# A nanobody interface on a RelE/ParE family toxin

The target is a bacterial RelE/ParE family toxin from a type II toxin-antitoxin system. The site spans a helical surface, neighbouring strands and loops, and the binder is a 126-residue nanobody.

Target sequence: MTEYSITFARSARKELEALDAKIVNKIFPKIESLSGNSRPHNCIKLQDSRNLWRMRVGNYRVIYTINDSTRLIDIIAVRHRRDAYK

Starting nanobody: QVQLVESGGGLVQPGGSLRLSCAASGFSWVEFAIYYLGWFRQAPGQGLEAVAAISGFGGRTYYADSVKGRFTISRDNSKNTLYLQMNSLRAEDTAVYYCAAARTERAILSGNADYWGQGTLVTVSS

Modelled complex:
Amino acid sequence: MTEYSITFARSARKELEALDAKIVNKIFPKIESLSGNSRPHNCIKLQDSRNLWRMRVGNYRVIYTINDSTRLIDIIAVRHRRDAYK
Amino acid sequence: QVQLVESGGGLVQPGGSLRLSCAASGFSWVEFAIYYLGWFRQAPGQGLEAVAAISGFGGRTYYADSVKGRFTISRDNSKNTLYLQMNSLRAEDTAVYYCAAARTERAILSGNADYWGQGTLVTVSS
């Protein structure tokens, strides 16, 4: 399978740095797995945006973009479900 | 200011083992986890060779064919440290070993890293 490159937007890096290490240890491996499966079963495409996707990891949501032509995934946000963005 | 410092090199007999460490400073723990890390080596009179590389949480690893089954790359993000366990060492493994950090898999595998260590010498000789 063709692998995707993963990058982190500055906002996502800051949000990850603010999380407890135990939580990041659960989330980050799931983010890395996107390189081999950009649209896992626990993701949805956000209806009000182009190229935005949301993946569920426990009580957290990872928001990312997919560019299939460049094989690039950019991680935009990592947020708790209670702080979910509309 | 990011700094990578290798340690654990030395003289070892063929068939022996060594464990190299690369201590990173100047990274937050999340920044360290974002970087792909790699080990490179350069024997006297030779070019730089990629030995092994590892993704931020270890989900992806790379090994040169010459070291597969003998070397194991690992990282401990809580200690900002990269490791290379080298087993069944051979004379041809003699080289200066460097650790490196890059933001993408392509960059680390091609040796286009943002940060490099100063190197540690490994000599495999009877």

Residues are numbered sequentially along each chain, not by an antibody scheme. All structures and binding effects here are computed predictions, not laboratory measurements. Each variant is made from, and compared with, the best design so far.

## CDR1 and CDR2 on the helical surface

F57G removes a CDR2 ring that rests against target N25, F28 and P29, at a position whose backbone hydrogen-bonds to target E32. The prediction flags a possible affinity loss. No reliable bound arrangement emerges, but glycine plausibly gives up nonpolar contact and loosens the loop.

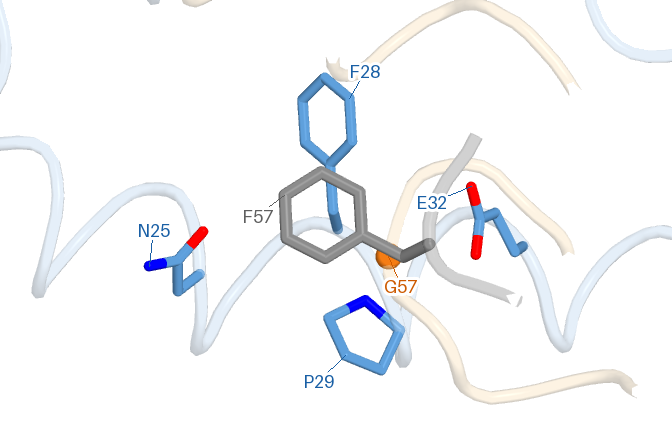
F57G beside target N25, F28, P29 and E32, with the old side chain gray, the new one orange and target residues blue. Throughout, dashed lines are the polar contacts of just the one model drawn; the text follows the consensus of the predictions, so the two can differ.

S55G/F57G removes the same ring along with a serine that hydrogen-bonds to target E32. What the pair does to predicted binding is weaken it. The complex is uncertain, and since F57G already loses alone, the cost of S55G is unknown.

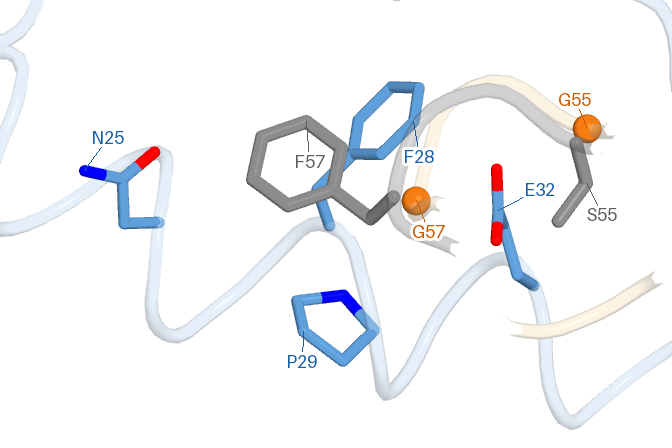
S55G/F57G with target N25, F28, P29 and E32.

In CDR1, W29E replaces a tryptophan lying against target A21 and V24. The computed binding call is a loss. The new contacts cannot be assigned, though a negative charge may be unwelcome beside this nonpolar patch.

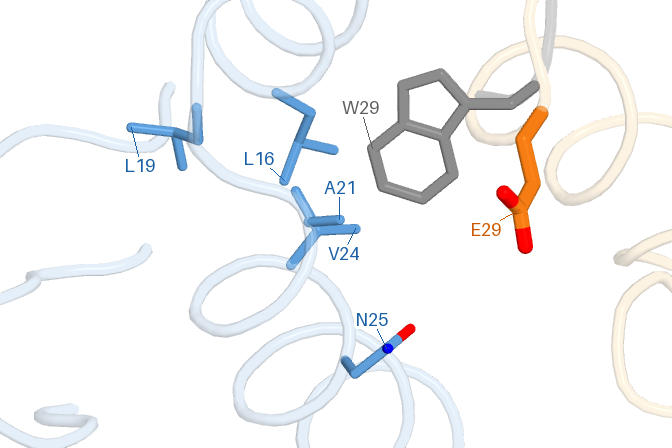
W29E with target L16, L19, A21, V24 and N25.

S28Y exchanges a serine that hydrogen-bonds to target E17 for tyrosine. When you put it into the binder, predicted affinity falls. The nanobody's placement becomes doubtful. Tyrosine keeps a hydroxyl, but probably holds it too far out to make the same bond.

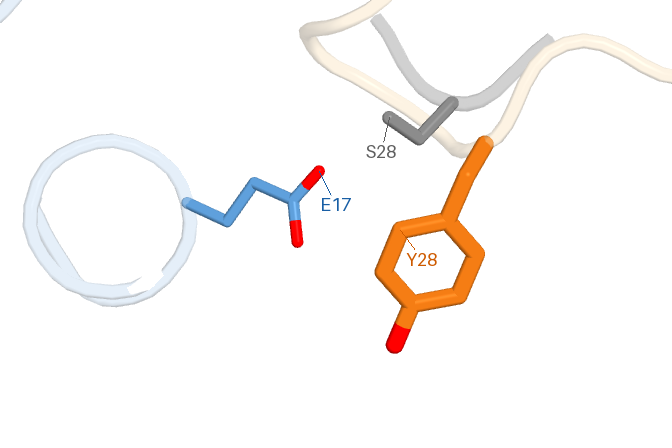
S28Y laid onto the earlier design's pose, beside target E17.

A33R lengthens a small side chain that touches target F28. Modelled engagement of the target persists about unchanged, so alanine stays. Arginine still contacts F28, and binder R60 gains a hydrogen bond to target S35. Any extra packing may be offset by the cost of bringing a charge into the interface.

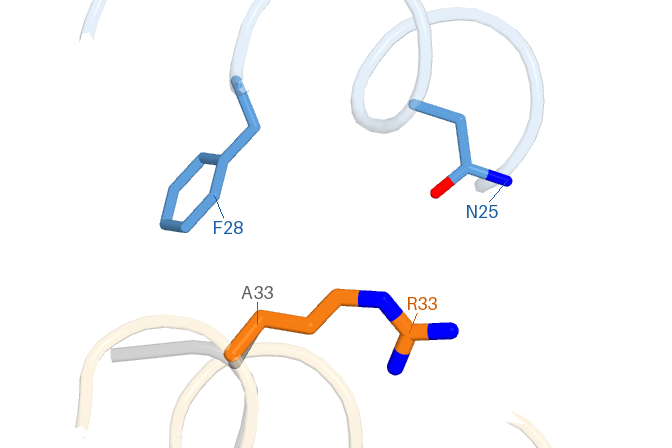
A33R with target N25 and F28.

W29R/F57G replaces both the tryptophan on target A21 and V24 and the phenylalanine on target N25, F28 and P29. For this pair, predicted binding is lower. There is no dependable structure to inspect, and F57G could account for the loss without any contribution from arginine.

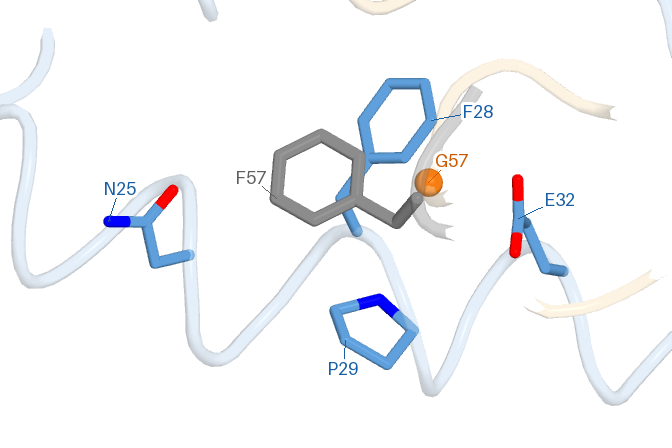
F57G with target N25, F28, P29 and E32.

F57L puts a branched, nonpolar side chain in place of the ring on target N25, F28 and P29. The computed flag is a possible affinity loss. With no settled pose, the cause is unclear, but nonpolar character alone seems insufficient here in the starting design.

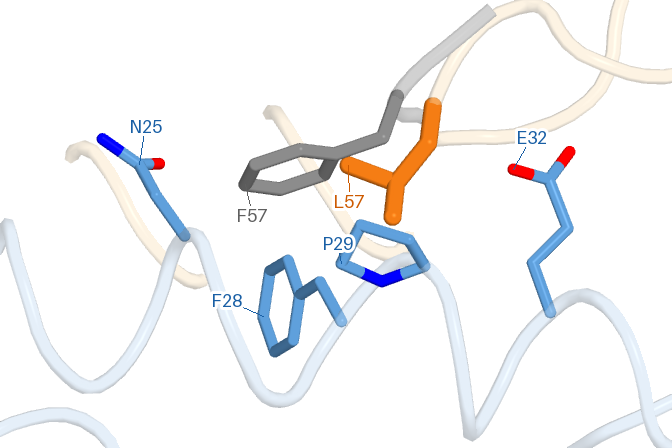
F57L with target N25, F28, P29 and E32.

R60Y replaces a CDR2 arginine that lies against target E3 and forms a salt bridge with it. The predicted effect is to leave binding about as it is, and arginine is kept. Tyrosine leans on target M1 instead, suggesting that the salt bridge is either worth little or replaceable by packing.

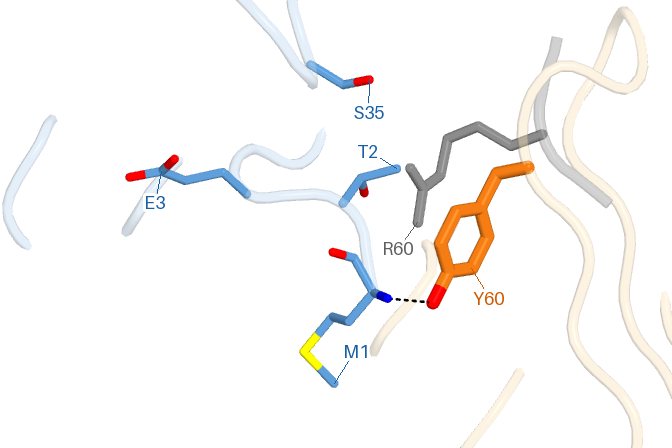
R60Y with target M1, T2, E3 and S35.

S55A/F57V removes the hydroxyl bonded to target E32 and shrinks the side chain on target N25, F28 and P29. The modelled binding call is a loss. The geometry is unresolved. Losing the serine's bond is a plausible cause, but the two changes are not separated.

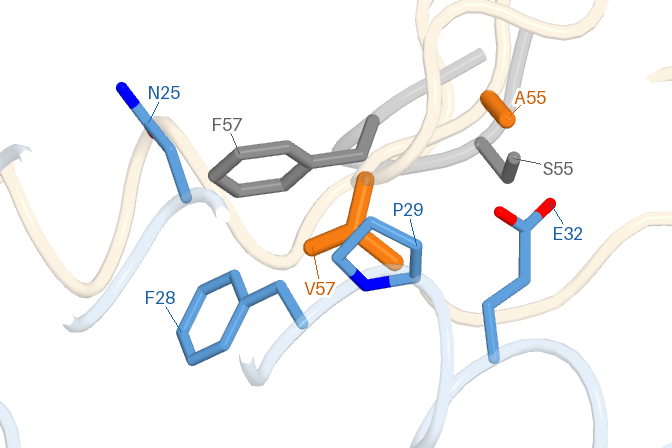
S55A/F57V with target N25, F28, P29 and E32.

I34Q alters a CDR1 isoleucine nestled among target F8, R13 and F28. With glutamine in the binder, expected affinity falls, and the starting design remains the best so far. No trustworthy complex is obtained. An amide between aromatic rings would probably shed water without finding hydrogen-bond partners in return.

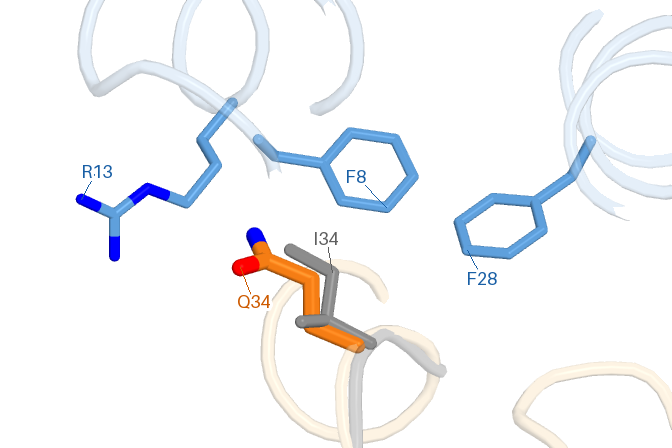
I34Q laid onto the earlier design's pose, with target F8, R13 and F28.

## CDR3 and the N-terminal strand

E105N changes a glutamate with no consistent target contact into a shorter, neutral amide. Predicted engagement intensifies greatly, and this becomes the best design so far. N105 hydrogen-bonds to target S5 and the backbone of target Y4. In CDR2, R60 gains a hydrogen bond to target S35, while Y62 settles against target E3 and hydrogen-bonds to it.

Asparagine can both donate and accept hydrogen bonds, which likely suits this stretch of the target. Removing a negative charge near target E3 may also help. Notice that a change in one loop can alter the contacts of another.

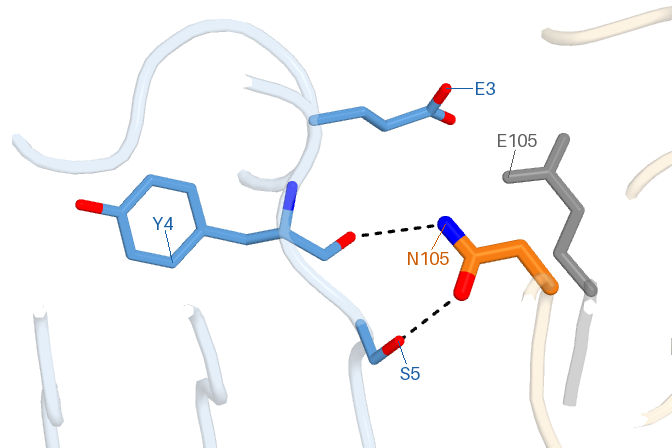
E105N with target E3, Y4 and S5.

With N105 carried forward, R106I replaces an arginine that hydrogen-bonds to the backbone of target T70 and R71. For this variant, computed binding is lower. Isoleucine only grazes target S5, binder N105 loses its bond to target Y4, and binder Y62 lets go of target E3. The arginine's long polar reach may therefore hold the surrounding contacts in register.

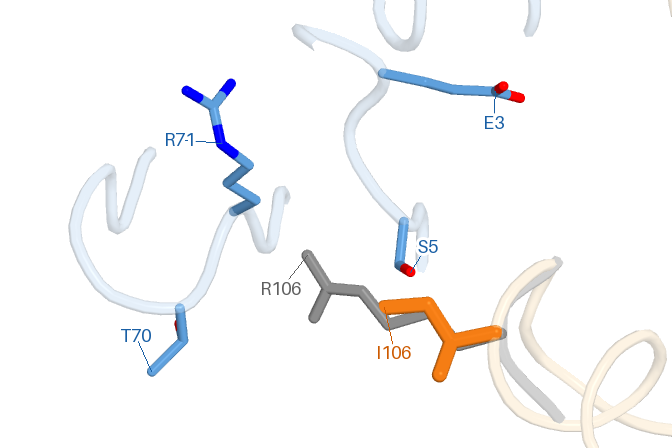
R106I with target E3, S5, T70 and R71.

## Around target F28, E32 and E3

A33L enlarges the alanine on target F28 without adding charge. The prediction flags a possible affinity gain, and L33 joins N105 in the best design so far. Leucine has the same partner but probably covers more of its ring. Since arginine brought no gain here in the starting design, nonpolar bulk seems more useful than length alone.

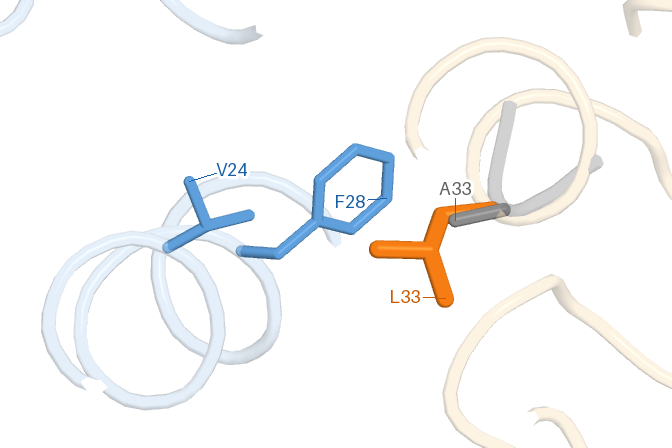
A33L with target V24 and F28.

F57H/R60E changes the phenylalanine, now touching target N25 and P29, and the arginine that pairs with target E3 and hydrogen-bonds to target S35. What this does to modelled binding is weaken it. H57 contacts target P29 and E32 and keeps its backbone bond to E32. E60 retains the S35 bond but loses the salt bridge, and binder R106 loses a hydrogen bond to target S5. Repulsion from E3, the more polar ring at 57, or both could be responsible.

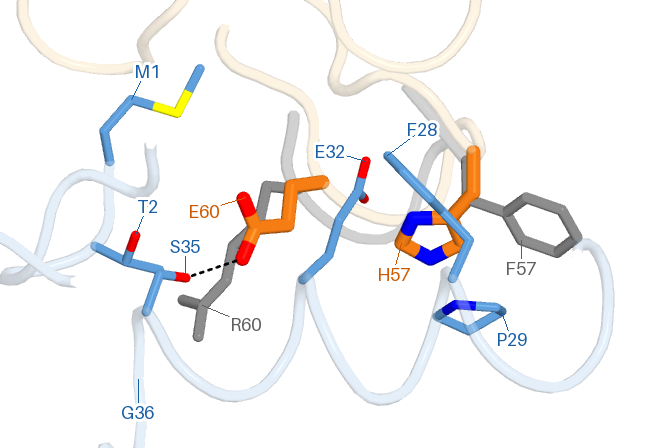
F57H/R60E with target residues including F28, P29, E32 and S35.

F57G/N105L removes the ring on target N25 and P29 and the amide bonded to target Y4 and S5. The predicted binding call is a large loss. G57 keeps only its backbone bond to target E32. L105 lies against target M1, E3 and S5, with a backbone bond to S5.

Binder Y36 gains a bond to the backbone of target I6, but binder T104 leaves target S5, and binder R106 loses its bonds to target S5 and R71. The new contacts apparently cannot repay the missing ring and the disturbed polar network, though each change's share is unknown.

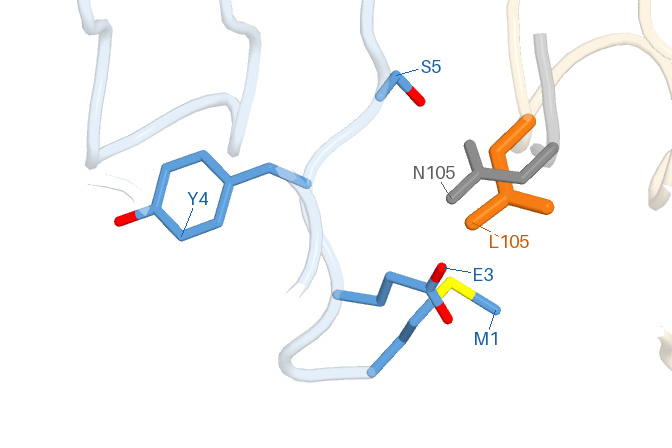
N105L with target M1, E3, Y4 and S5.

R60Q neutralises the arginine that reaches target E3 and S35. When you put it into the binder, predicted affinity roughly holds, and the change is not carried forward. Glutamine keeps the S35 hydrogen bond without the salt bridge. As with tyrosine, the inference is that this charge pair contributes little, as is common for salt bridges exposed to water.

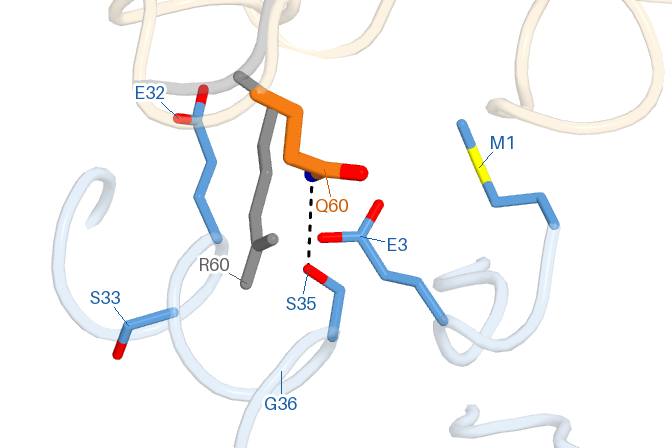
R60Q with target residues including E3, E32 and S35.

W29V/F57V swaps two aromatics for valine: the tryptophan on target A21 and V24, and the phenylalanine on target N25 and P29. Computed engagement intensifies, and both changes enter the best design so far. V29 makes no lasting contact, while V57 sits against target F28, P29 and E32 and keeps its backbone bond to E32. Binder V30 now reaches target V24 and F28, and packing against target S5 passes from binder T104 to R106.

Smaller side chains may let the loops settle differently around target F28. F57V was also part of a predicted loss, alongside S55A and without L33 or N105, so its value may depend on its surroundings. Neither valine can be credited alone.

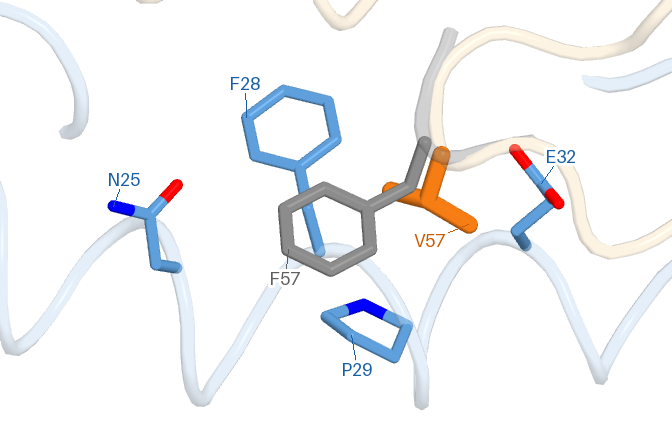
F57V with target N25, F28, P29 and E32.

R60K/Y62I changes two residues that lie against target E3, the arginine forming a salt bridge and the tyrosine a hydrogen bond. For this pair, predicted binding is much lower. Lysine preserves the salt bridge and adds a bond to target S35, but isoleucine finds no stable partner. Binder R106 also loses its hold on target S5, which binder T104 touches again. Given the tolerance of position 60 for tyrosine and glutamine, losing Y62 is the likelier cause, although it is not tested alone.

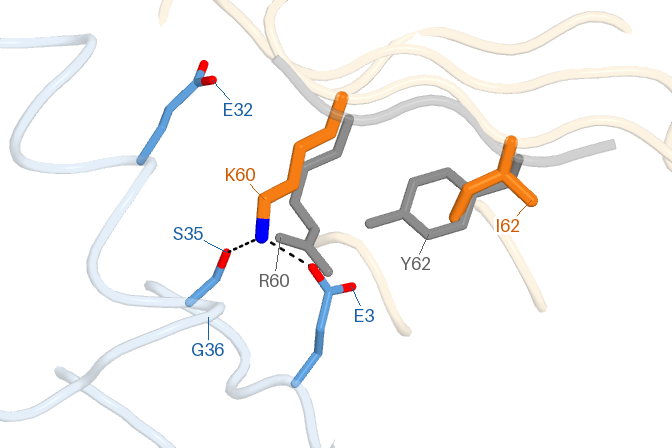
R60K/Y62I with target E3, E32, S35 and G36.

L33M/N105L replaces the leucine on target F28 and the asparagine bonded to target Y4 and S5. The prediction flags a possible large loss of affinity. M33 touches target V24 and F28, while L105 merely rests against target E3. Binder V30 loses contact with target V24, binder Y62 its packing against E3, and binder R106 its bond to S5. Methionine may contribute, but both variants containing N105L fare much worse, which points to leucine's inability to replace the amide's hydrogen bonds.

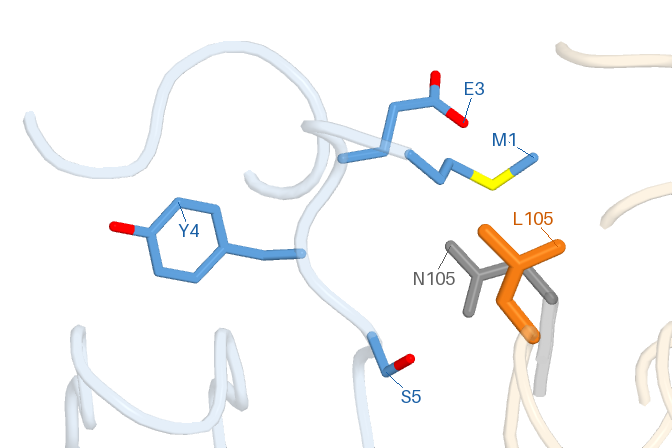
N105L with target M1, E3, Y4 and S5.

## The interface as a whole

The best design overall carries W29V/A33L/F57V/E105N. Its predicted binding is far better than that of the start, and its interface is modelled with confidence.

Final nanobody: QVQLVESGGGLVQPGGSLRLSCAASGFSVVEFLIYYLGWFRQAPGQGLEAVAAISGVGGRTYYADSVKGRFTISRDNSKNTLYLQMNSLRAEDTAVYYCAAARTNRAILSGNADYWGQGTLVTVSS

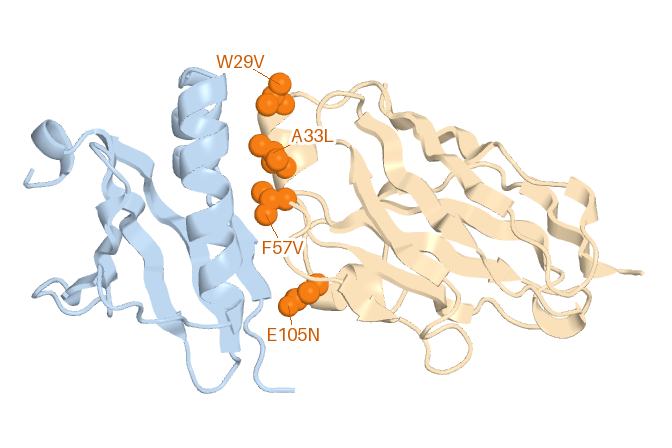
The final complex, with the target pale blue, the binder pale orange and side chains that differ from the start as orange spheres.

On the helical surface, the predictions favor closely fitting nonpolar side chains around target F28, supplied by binder V30, L33, I34 and V57. Leucine is preferred to alanine at 33, while the valines at 29 and 57 are supported only as a pair. Small polar groups border this patch: binder S28 bonds to target E17, and binder S55 and the CDR2 backbone bond to target E32.

Near the target's N-terminus, the predictions favor hydrogen bonding. Asparagine at binder 105, facing target Y4 and S5, gives the largest predicted gain. It is accompanied by arginine at 106, reaching target S5 and the backbone of T70 and R71, and tyrosine at 62 against target E3. Binder position 60 is more permissive and appears not to need its positive charge.

In the binder, the predictions argue against tyrosine at 28, glutamate at 29 or 105, glutamine at 34, glycine or leucine at 57, and isoleucine at 106. With less certainty, because the evidence comes from paired changes, they also discourage removing the hydroxyl at 55, placing an acid at 60, or putting aliphatic side chains at 62 and 105.